Side chains at the interface of a nanobody and a VOC domain protein

The starting design is a 122-residue nanobody, modelled with its three CDR loops and several framework residues against a VOC domain-containing protein. Every structure and binding outcome here is a computer prediction, not a measurement.

Target sequence: MIRRLQAVALDCSDPRRLAEFYAELLGGQVVADPEDPAWVEVHGFEGTPLAFQRVRDYRPPEWPGQQTPQQVHLDFEVDDIEAAEKRVLELGATVLERADQVRPEANWRVYADPAGHPFCLCLH

Starting nanobody: QVQLVESGGGLVQAGGSLRLSCAASGSSVSDYRMGWYRQAPGKQRELVAVIGRPGTTDYADSVEGRSTISSDNAKNTVYLQLSSLKPEDTAVYYCNARPHYLTPDLEKYKYWGQGTQVTVSS

Predicted starting complex, target first:
């Protein structure tokens, strides 16, 4: 019997840097052990904890496409997509697609986090 | 709880190789994030290698390319293969077991072996 979703883990080359991005984005806190720099977690926000795992030879996903596919795609609900975009760009994200500016039914934008994982900001 | 016993240390000439073993009892090694640490005289204990879920490994820069951590769950044993040994690798090597996820009382749930001495002569 499954009890709960315990964590979502993302691969990266720099777990601390990626954890700081998500802690700032979500209002959470980085939880780390100095003796084990290869594994960092983010807690203290509403939702399932995030974990970040260092892998040697880390290859970022290439979005869109399947040549180097994403590991996962996180969606974040926001009330103000312009303000949220400004914030994620200041934290080190890059824009991949502003779907809401090119597709009449779309209410989302796609970004890459500092490790290249795609994520969406989705207007409530 | 888990109890850990290291073996395989000894005196080796520079350029040589050793395989360290960490035999676990009381719990399965698969229940833990397993690691090897080392401590040279007058220095702080440092990470050498770690193996976590799903078998993901990482290494300290000082041993990258010269070491391999692995586990044999059937034997409940974790190994560290060291090659191209250098005098600066001289230390007591400790096996460590810890939870896969960070907890508030992490230090209470870190389990350490007694250590095995590795001495690399020039």

Numbering runs sequentially along each chain, without an antibody scheme. The binder's R33, R45, R98 and K110 form salt bridges with an acidic target loop carrying D33, E35 and D36. Its D58, D61 and E64 pair with the target's R54 and R56. In CDR3, Y101 and L102 both lie against the target's strand residues W39 and E41. Each step makes substitutions in the binder and is compared with the parent, the best design so far.

Step 1. Going by the prediction, does V50->I with Y101->G bind better or worse than the parent?

Result: Neither; predicted binding is about the same, and the parent stays. Glycine gives up the tyrosine's packing on target Q6, A7, W39 and E41, while isoleucine in CDR2 settles against target D36. Either the ring is dispensable or the new contact compensates.

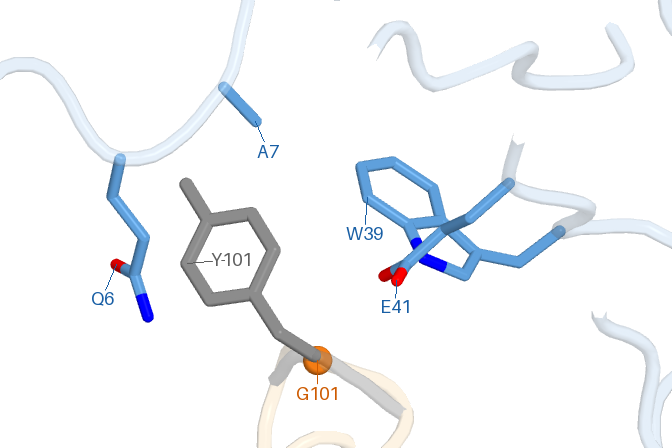
Y101->G beside target Q6, A7, W39 and E41, with the old side chain gray, the new one orange and target residues blue. Throughout, dashed lines are the polar contacts of just the one model drawn; the text follows the consensus of the predictions, so the two can differ.

Step 2. What is the modelled consequence of R33->D with K110->Y?

Result: Greatly reduced predicted binding, with no reliable pose. In the parent, R33 in CDR1 bridges to target D36 and rests on W39, while K110 in CDR3 bridges to target D33 and E35. Removing both positive charges and adding a negative one probably suits this acidic loop poorly.

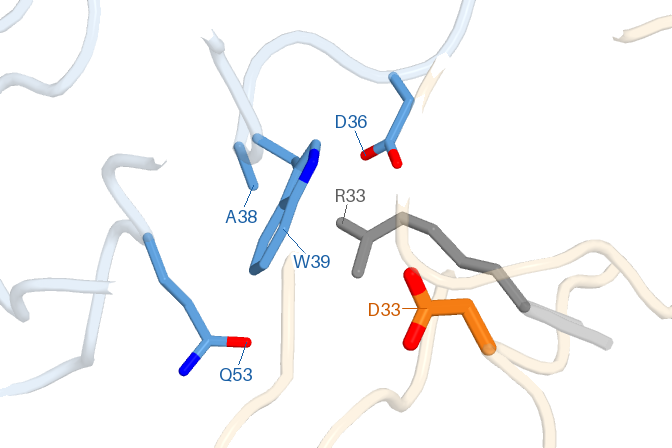
R33->D with target D36, A38, W39 and Q53.

Step 3. Which way do Y101->F and K110->E shift predicted affinity?

Result: Sharply downward, and the complex cannot be modelled with confidence. Phenylalanine removes only a hydroxyl, so the likelier cause is glutamate replacing a lysine that pairs with target D33 and E35.

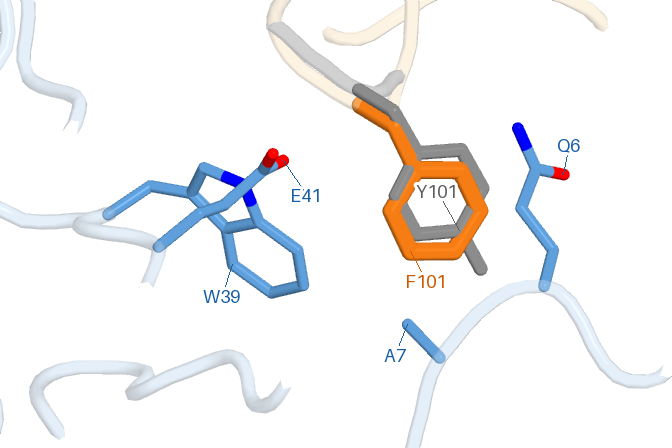
Y101->F with target Q6, A7, W39 and E41.

Step 4. What do Y59->N and L102->Q do to computed affinity?

Result: Nothing meaningful; it holds steady, and the parent is kept. Asparagine in CDR2 loses the backbone hydrogen bond to target R56. Glutamine gives up packing on target A32 and W39, but keeps its contact with V31 and the backbone hydrogen bond to E41, which may be enough.

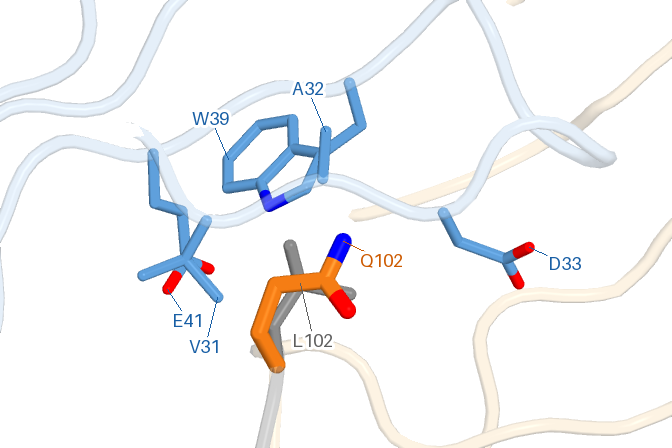
L102->Q with target V31, A32, D33, W39 and E41.

Step 5. Is the variant with T56->I and Y101->K predicted to be a stronger binder?

Result: No, it is expected to bind about as well, and is not kept. Isoleucine in CDR2 still touches target Q53 but cannot hydrogen-bond to it. Lysine loses the ring's packing and sits near the like-charged target R4. The contacts do not explain why this costs so little.

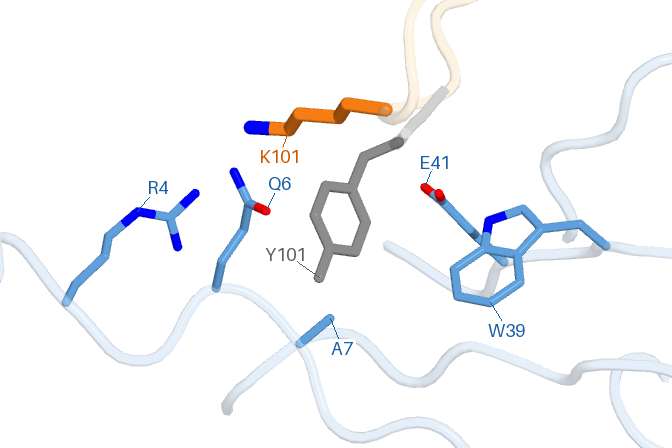
Y101->K with target R4, Q6, A7, W39 and E41.

Step 6. Should R33->M with Y101->R bind better or worse in the model?

Result: Far worse; predicted binding falls and no dependable pose emerges. Methionine cannot replace the salt bridge to target D36. Since another positive residue was just tolerated at binder position 101, suspicion falls mainly on losing R33.

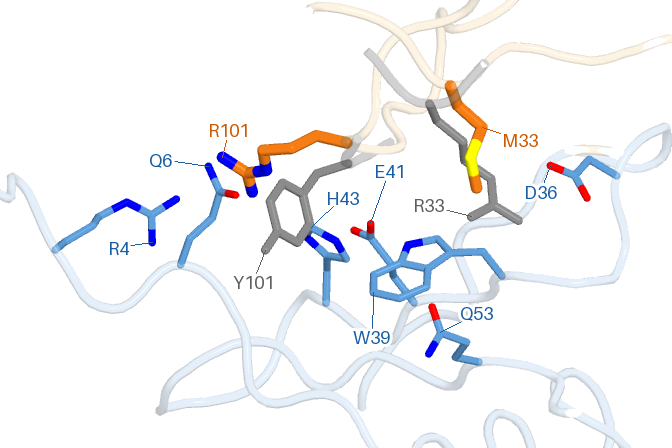
Y101->R and R33->M with target R4, Q6, D36, W39, E41, H43 and Q53.

Step 7. How do P54->A and R98->K affect predicted binding?

Result: They enhance it, and this variant becomes the parent. Binder position 54 in CDR2 has no lasting target contact before or after. In CDR3, arginine bridged to target D33 and E35, whereas lysine bridges to D33 and D36 and packs against D36. The shorter cation may fit this loop better, though removing the proline could also help.

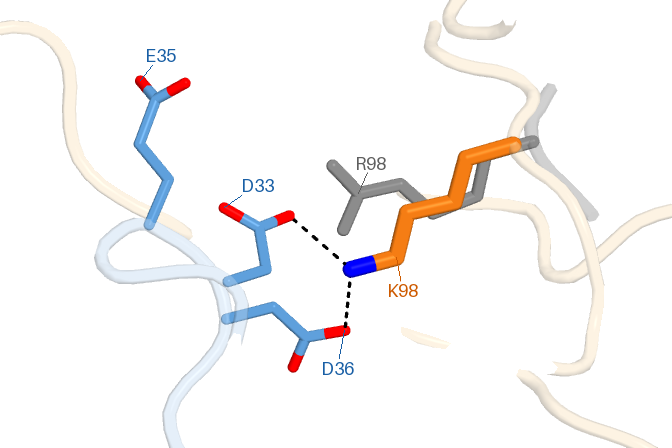
R98->K with target D33, E35 and D36.

Step 8. In which direction do H100->R and L102->K move computed affinity?

Result: Steeply downward. Binder position 100 only grazes the target with either residue. Lysine loses leucine's packing on target V31, A32, W39 and E41, along with the backbone hydrogen bond to E41. Contacts with target R54 also go, suggesting that the whole binder shifts.

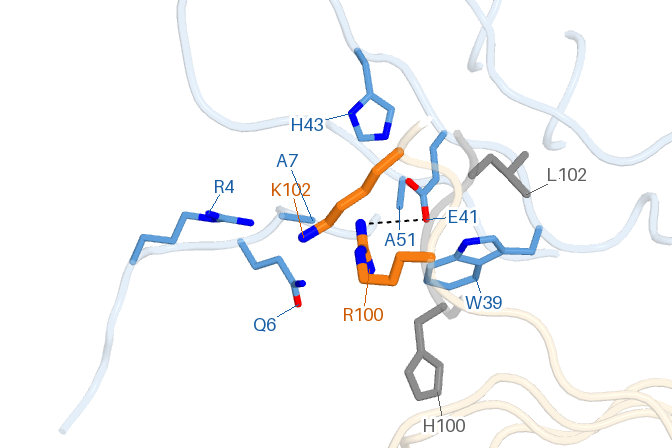
L102->K and H100->R, with the old binder overlaid on the new pose, beside target R4, Q6, A7, W39, E41, H43 and A51.

Step 9. What do R33->M and Y101->L do to predicted affinity?

Result: They lower it. Methionine only brushes target D36, without arginine's salt bridge or packing on W39. Leucine keeps contact with target Q6 and E41 but not A7 or W39. Both residues thus let go of the tryptophan, and contacts with target Q53 and R54 are lost elsewhere.

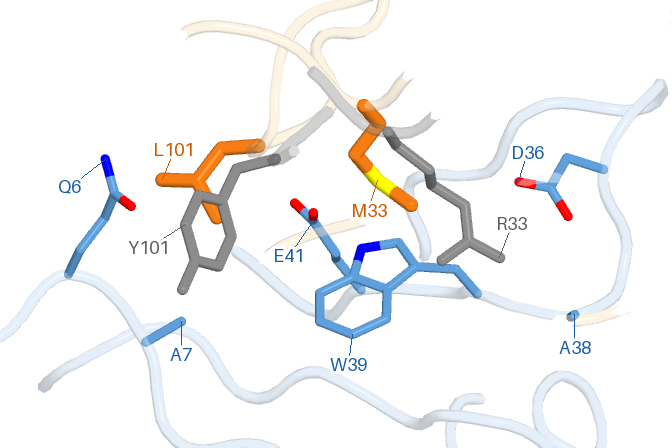
Y101->L and R33->M with target Q6, A7, D36, A38, W39 and E41.

Step 10. Do K98->N and Y101->N make a stronger binder in the model?

Result: No, a much weaker one is predicted, with no trustworthy pose. Short, neutral asparagine cannot reproduce lysine's salt bridges to target D33 and D36. That is a plausible cause, although the tyrosine ring disappears too.

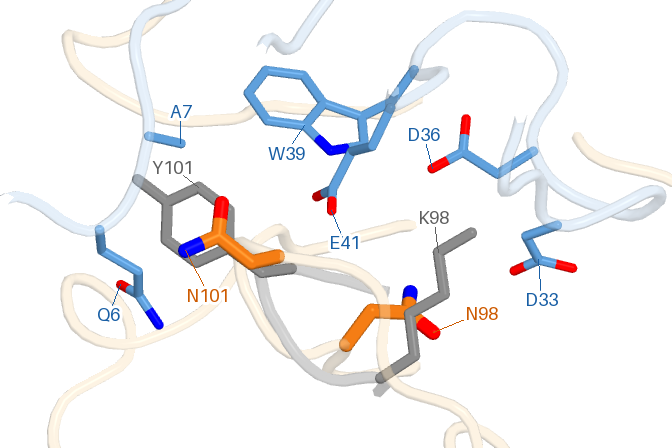
Y101->N and K98->N with target Q6, A7, D33, D36, W39 and E41.

Step 11. Is R53->L with Y101->F expected to bind better or worse?

Result: Neither; predicted binding is about the same, and the parent stands. Binder position 53 in CDR2 has no consistent contact either way. Phenylalanine covers target Q6, A7, W39 and E41 as tyrosine does, so the hydroxyl seems unnecessary. This points further to K110->E as the problem in step 3.

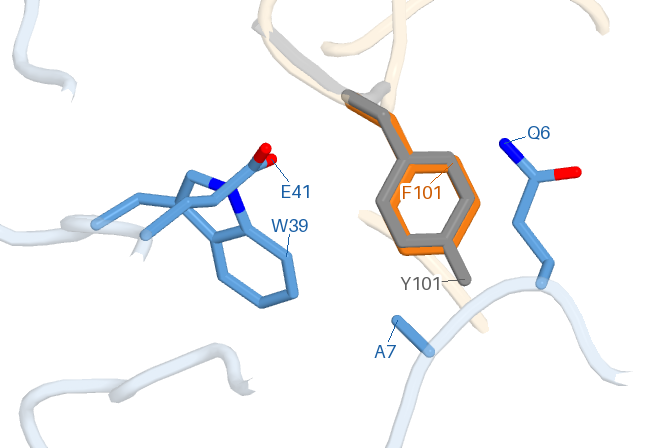
Y101->F with target Q6, A7, W39 and E41.

Step 12. What follows for modelled binding from Y101->D with L102->H?

Result: Reduced predicted binding. Histidine keeps leucine's contacts and adds a hydrogen bond to the backbone of target W39. Aspartate hydrogen-bonds to target Q6 but loses packing and puts a negative charge near E41, which may outweigh the new bonds.

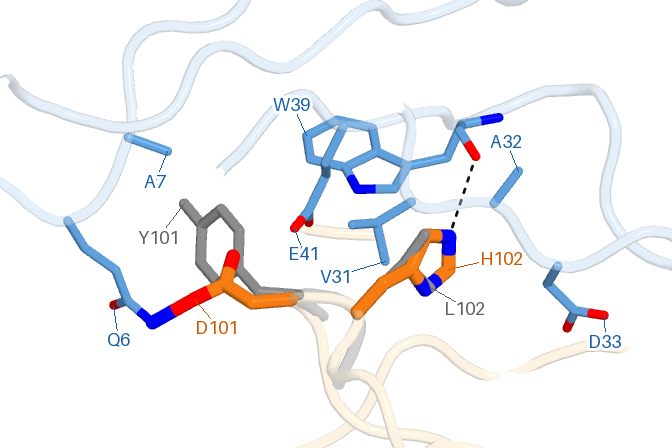
L102->H and Y101->D with target Q6, A7, V31, A32, D33, W39 and E41.

Step 13. Which way do Y101->K and L106->H push predicted affinity?

Result: Downward. Lysine again trades ring packing for a place near target R4, while histidine in CDR3 touches target D33 as leucine does. The binder's E64 also loses its salt bridge to target R56. The same lysine was tolerated in step 5, so it cannot simply take the blame.

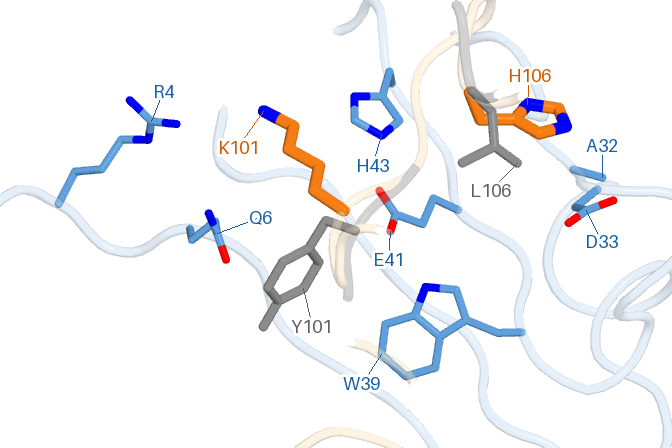
Y101->K and L106->H with target R4, Q6, A32, D33, W39, E41 and H43.

Step 14. What do L102->F and L106->I do to modelled affinity?

Result: Very little; it holds steady, and the parent is retained. Phenylalanine keeps the backbone hydrogen bond to target E41 and exchanges contact with V31 for D33, which isoleucine no longer reaches. There appears to be room for a ring at binder position 102.

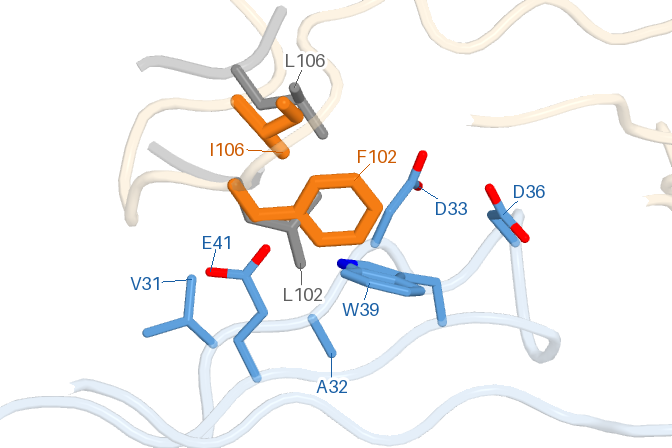
L102->F and L106->I with target V31, A32, D33, D36, W39 and E41.

Step 15. Is the variant with T56->Y and L102->Y a stronger binder by prediction?

Result: Yes, it is predicted to be stronger and becomes the parent. The binder's Y56 still packs on target Q53, but its hydrogen bond moves from Q53 to the backbone of target R54. Y102 packs on target V31 and A32 and keeps the backbone bond to E41, though it loses packing on W39 and E41. The longer reach of Y56 may help, but neither substitution is tested alone.

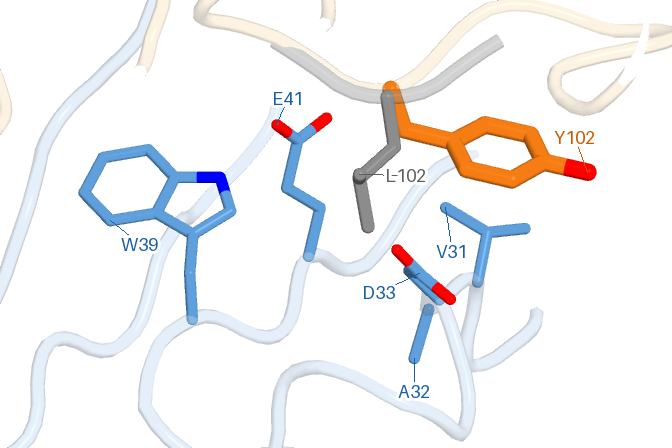
L102->Y with target V31, A32, D33, W39 and E41.

Step 16. Does the model have R33->W with K98->R binding better or worse?

Result: Far worse; predicted binding drops, leaving no credible pose. Arginine at binder position 98 was workable in the starting design, so tryptophan is the likelier cause. It is bulky and cannot form a salt bridge with target D36.

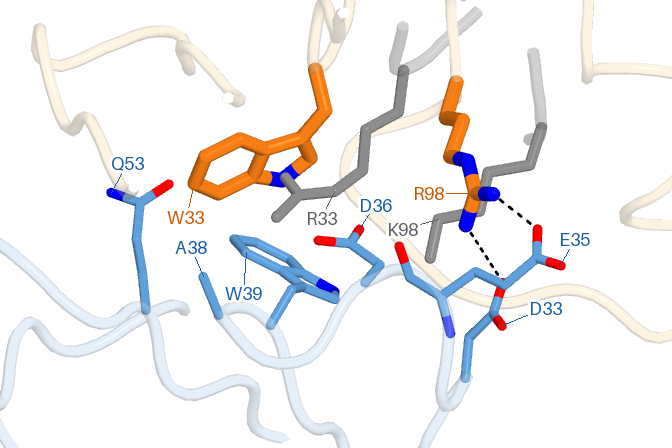
R33->W and K98->R with target D33, E35, D36, A38, W39 and Q53.

Step 17. What is the predicted effect of Y56->F with Y102->D?

Result: Greatly reduced predicted binding. Phenylalanine stays against target Q53 but lacks the hydroxyl to bond with the R54 backbone. Aspartate keeps the backbone bond to target E41, yet leaves V31 and A32 and sets its charge beside that glutamate. Both changes could contribute.

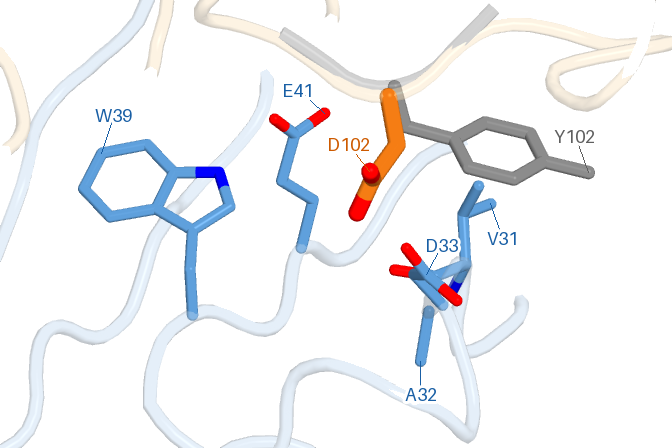
Y102->D with target V31, A32, D33, W39 and E41.

Step 18. In which direction do V50->S and Y59->M shift expected affinity?

Result: Downward. Serine, like valine, hardly meets the target, and methionine keeps the backbone hydrogen bond to target R56 while adding packing. These local contacts explain little, but the binder's Y56 loses its bond to the target R54 backbone, which may account for the drop.

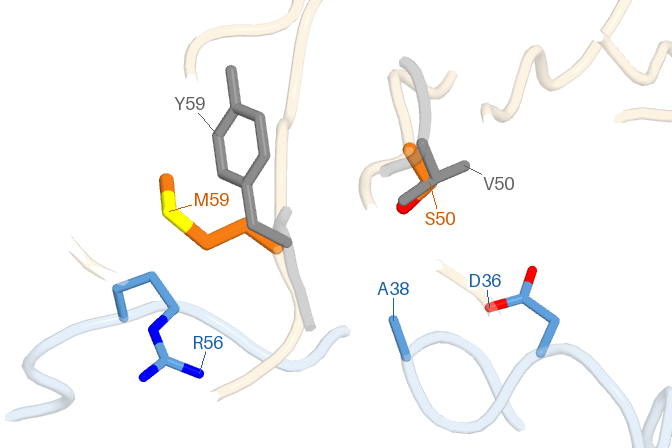
Y59->M and V50->S with target D36, A38 and R56.

The best design is the parent from step 15, carrying P54->A, T56->Y, R98->K and L102->Y. It is predicted to bind far better than the start, with a moderately confident interface.

Final nanobody: QVQLVESGGGLVQAGGSLRLSCAASGSSVSDYRMGWYRQAPGKQRELVAVIGRAGYTDYADSVEGRSTISSDNAKNTVYLQLSSLKPEDTAVYYCNAKPHYYTPDLEKYKYWGQGTQVTVSS

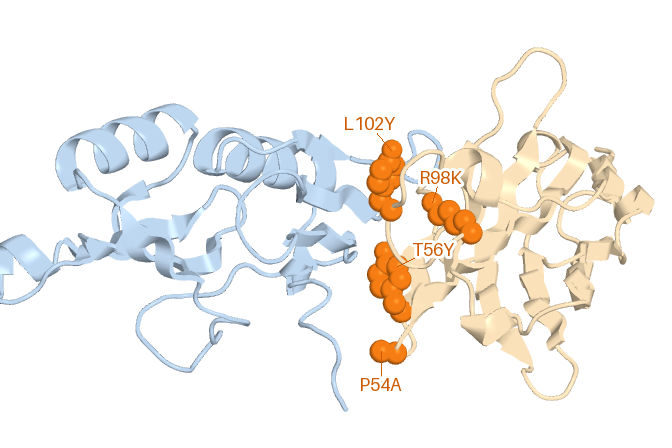
The final complex, with the target pale blue, the binder pale orange and side chains that differ from the start as orange spheres.

For this target, the predictions favor positive side chains facing the acidic loop of D33, E35 and D36: arginine at binder position 33, lysine or arginine at 98, and lysine at 110. Every variant that removes one of these charges fares worse, although each also carries a second substitution. The acidic binder residues D58, D61 and E64 complement target R54 and R56, but are never varied.

The best model has tyrosine at binder position 56, reaching the target R54 backbone, and an uncharged residue at 102 that packs near target V31 and A32 while its backbone bonds to E41. Binder position 101 is more forgiving, though an aromatic ring covers the target's Q6, A7, W39 and E41 most fully. The predictions argue against neutral or acidic replacements at binder positions 33, 98 and 110, aspartate at 101, and either aspartate or lysine at 102.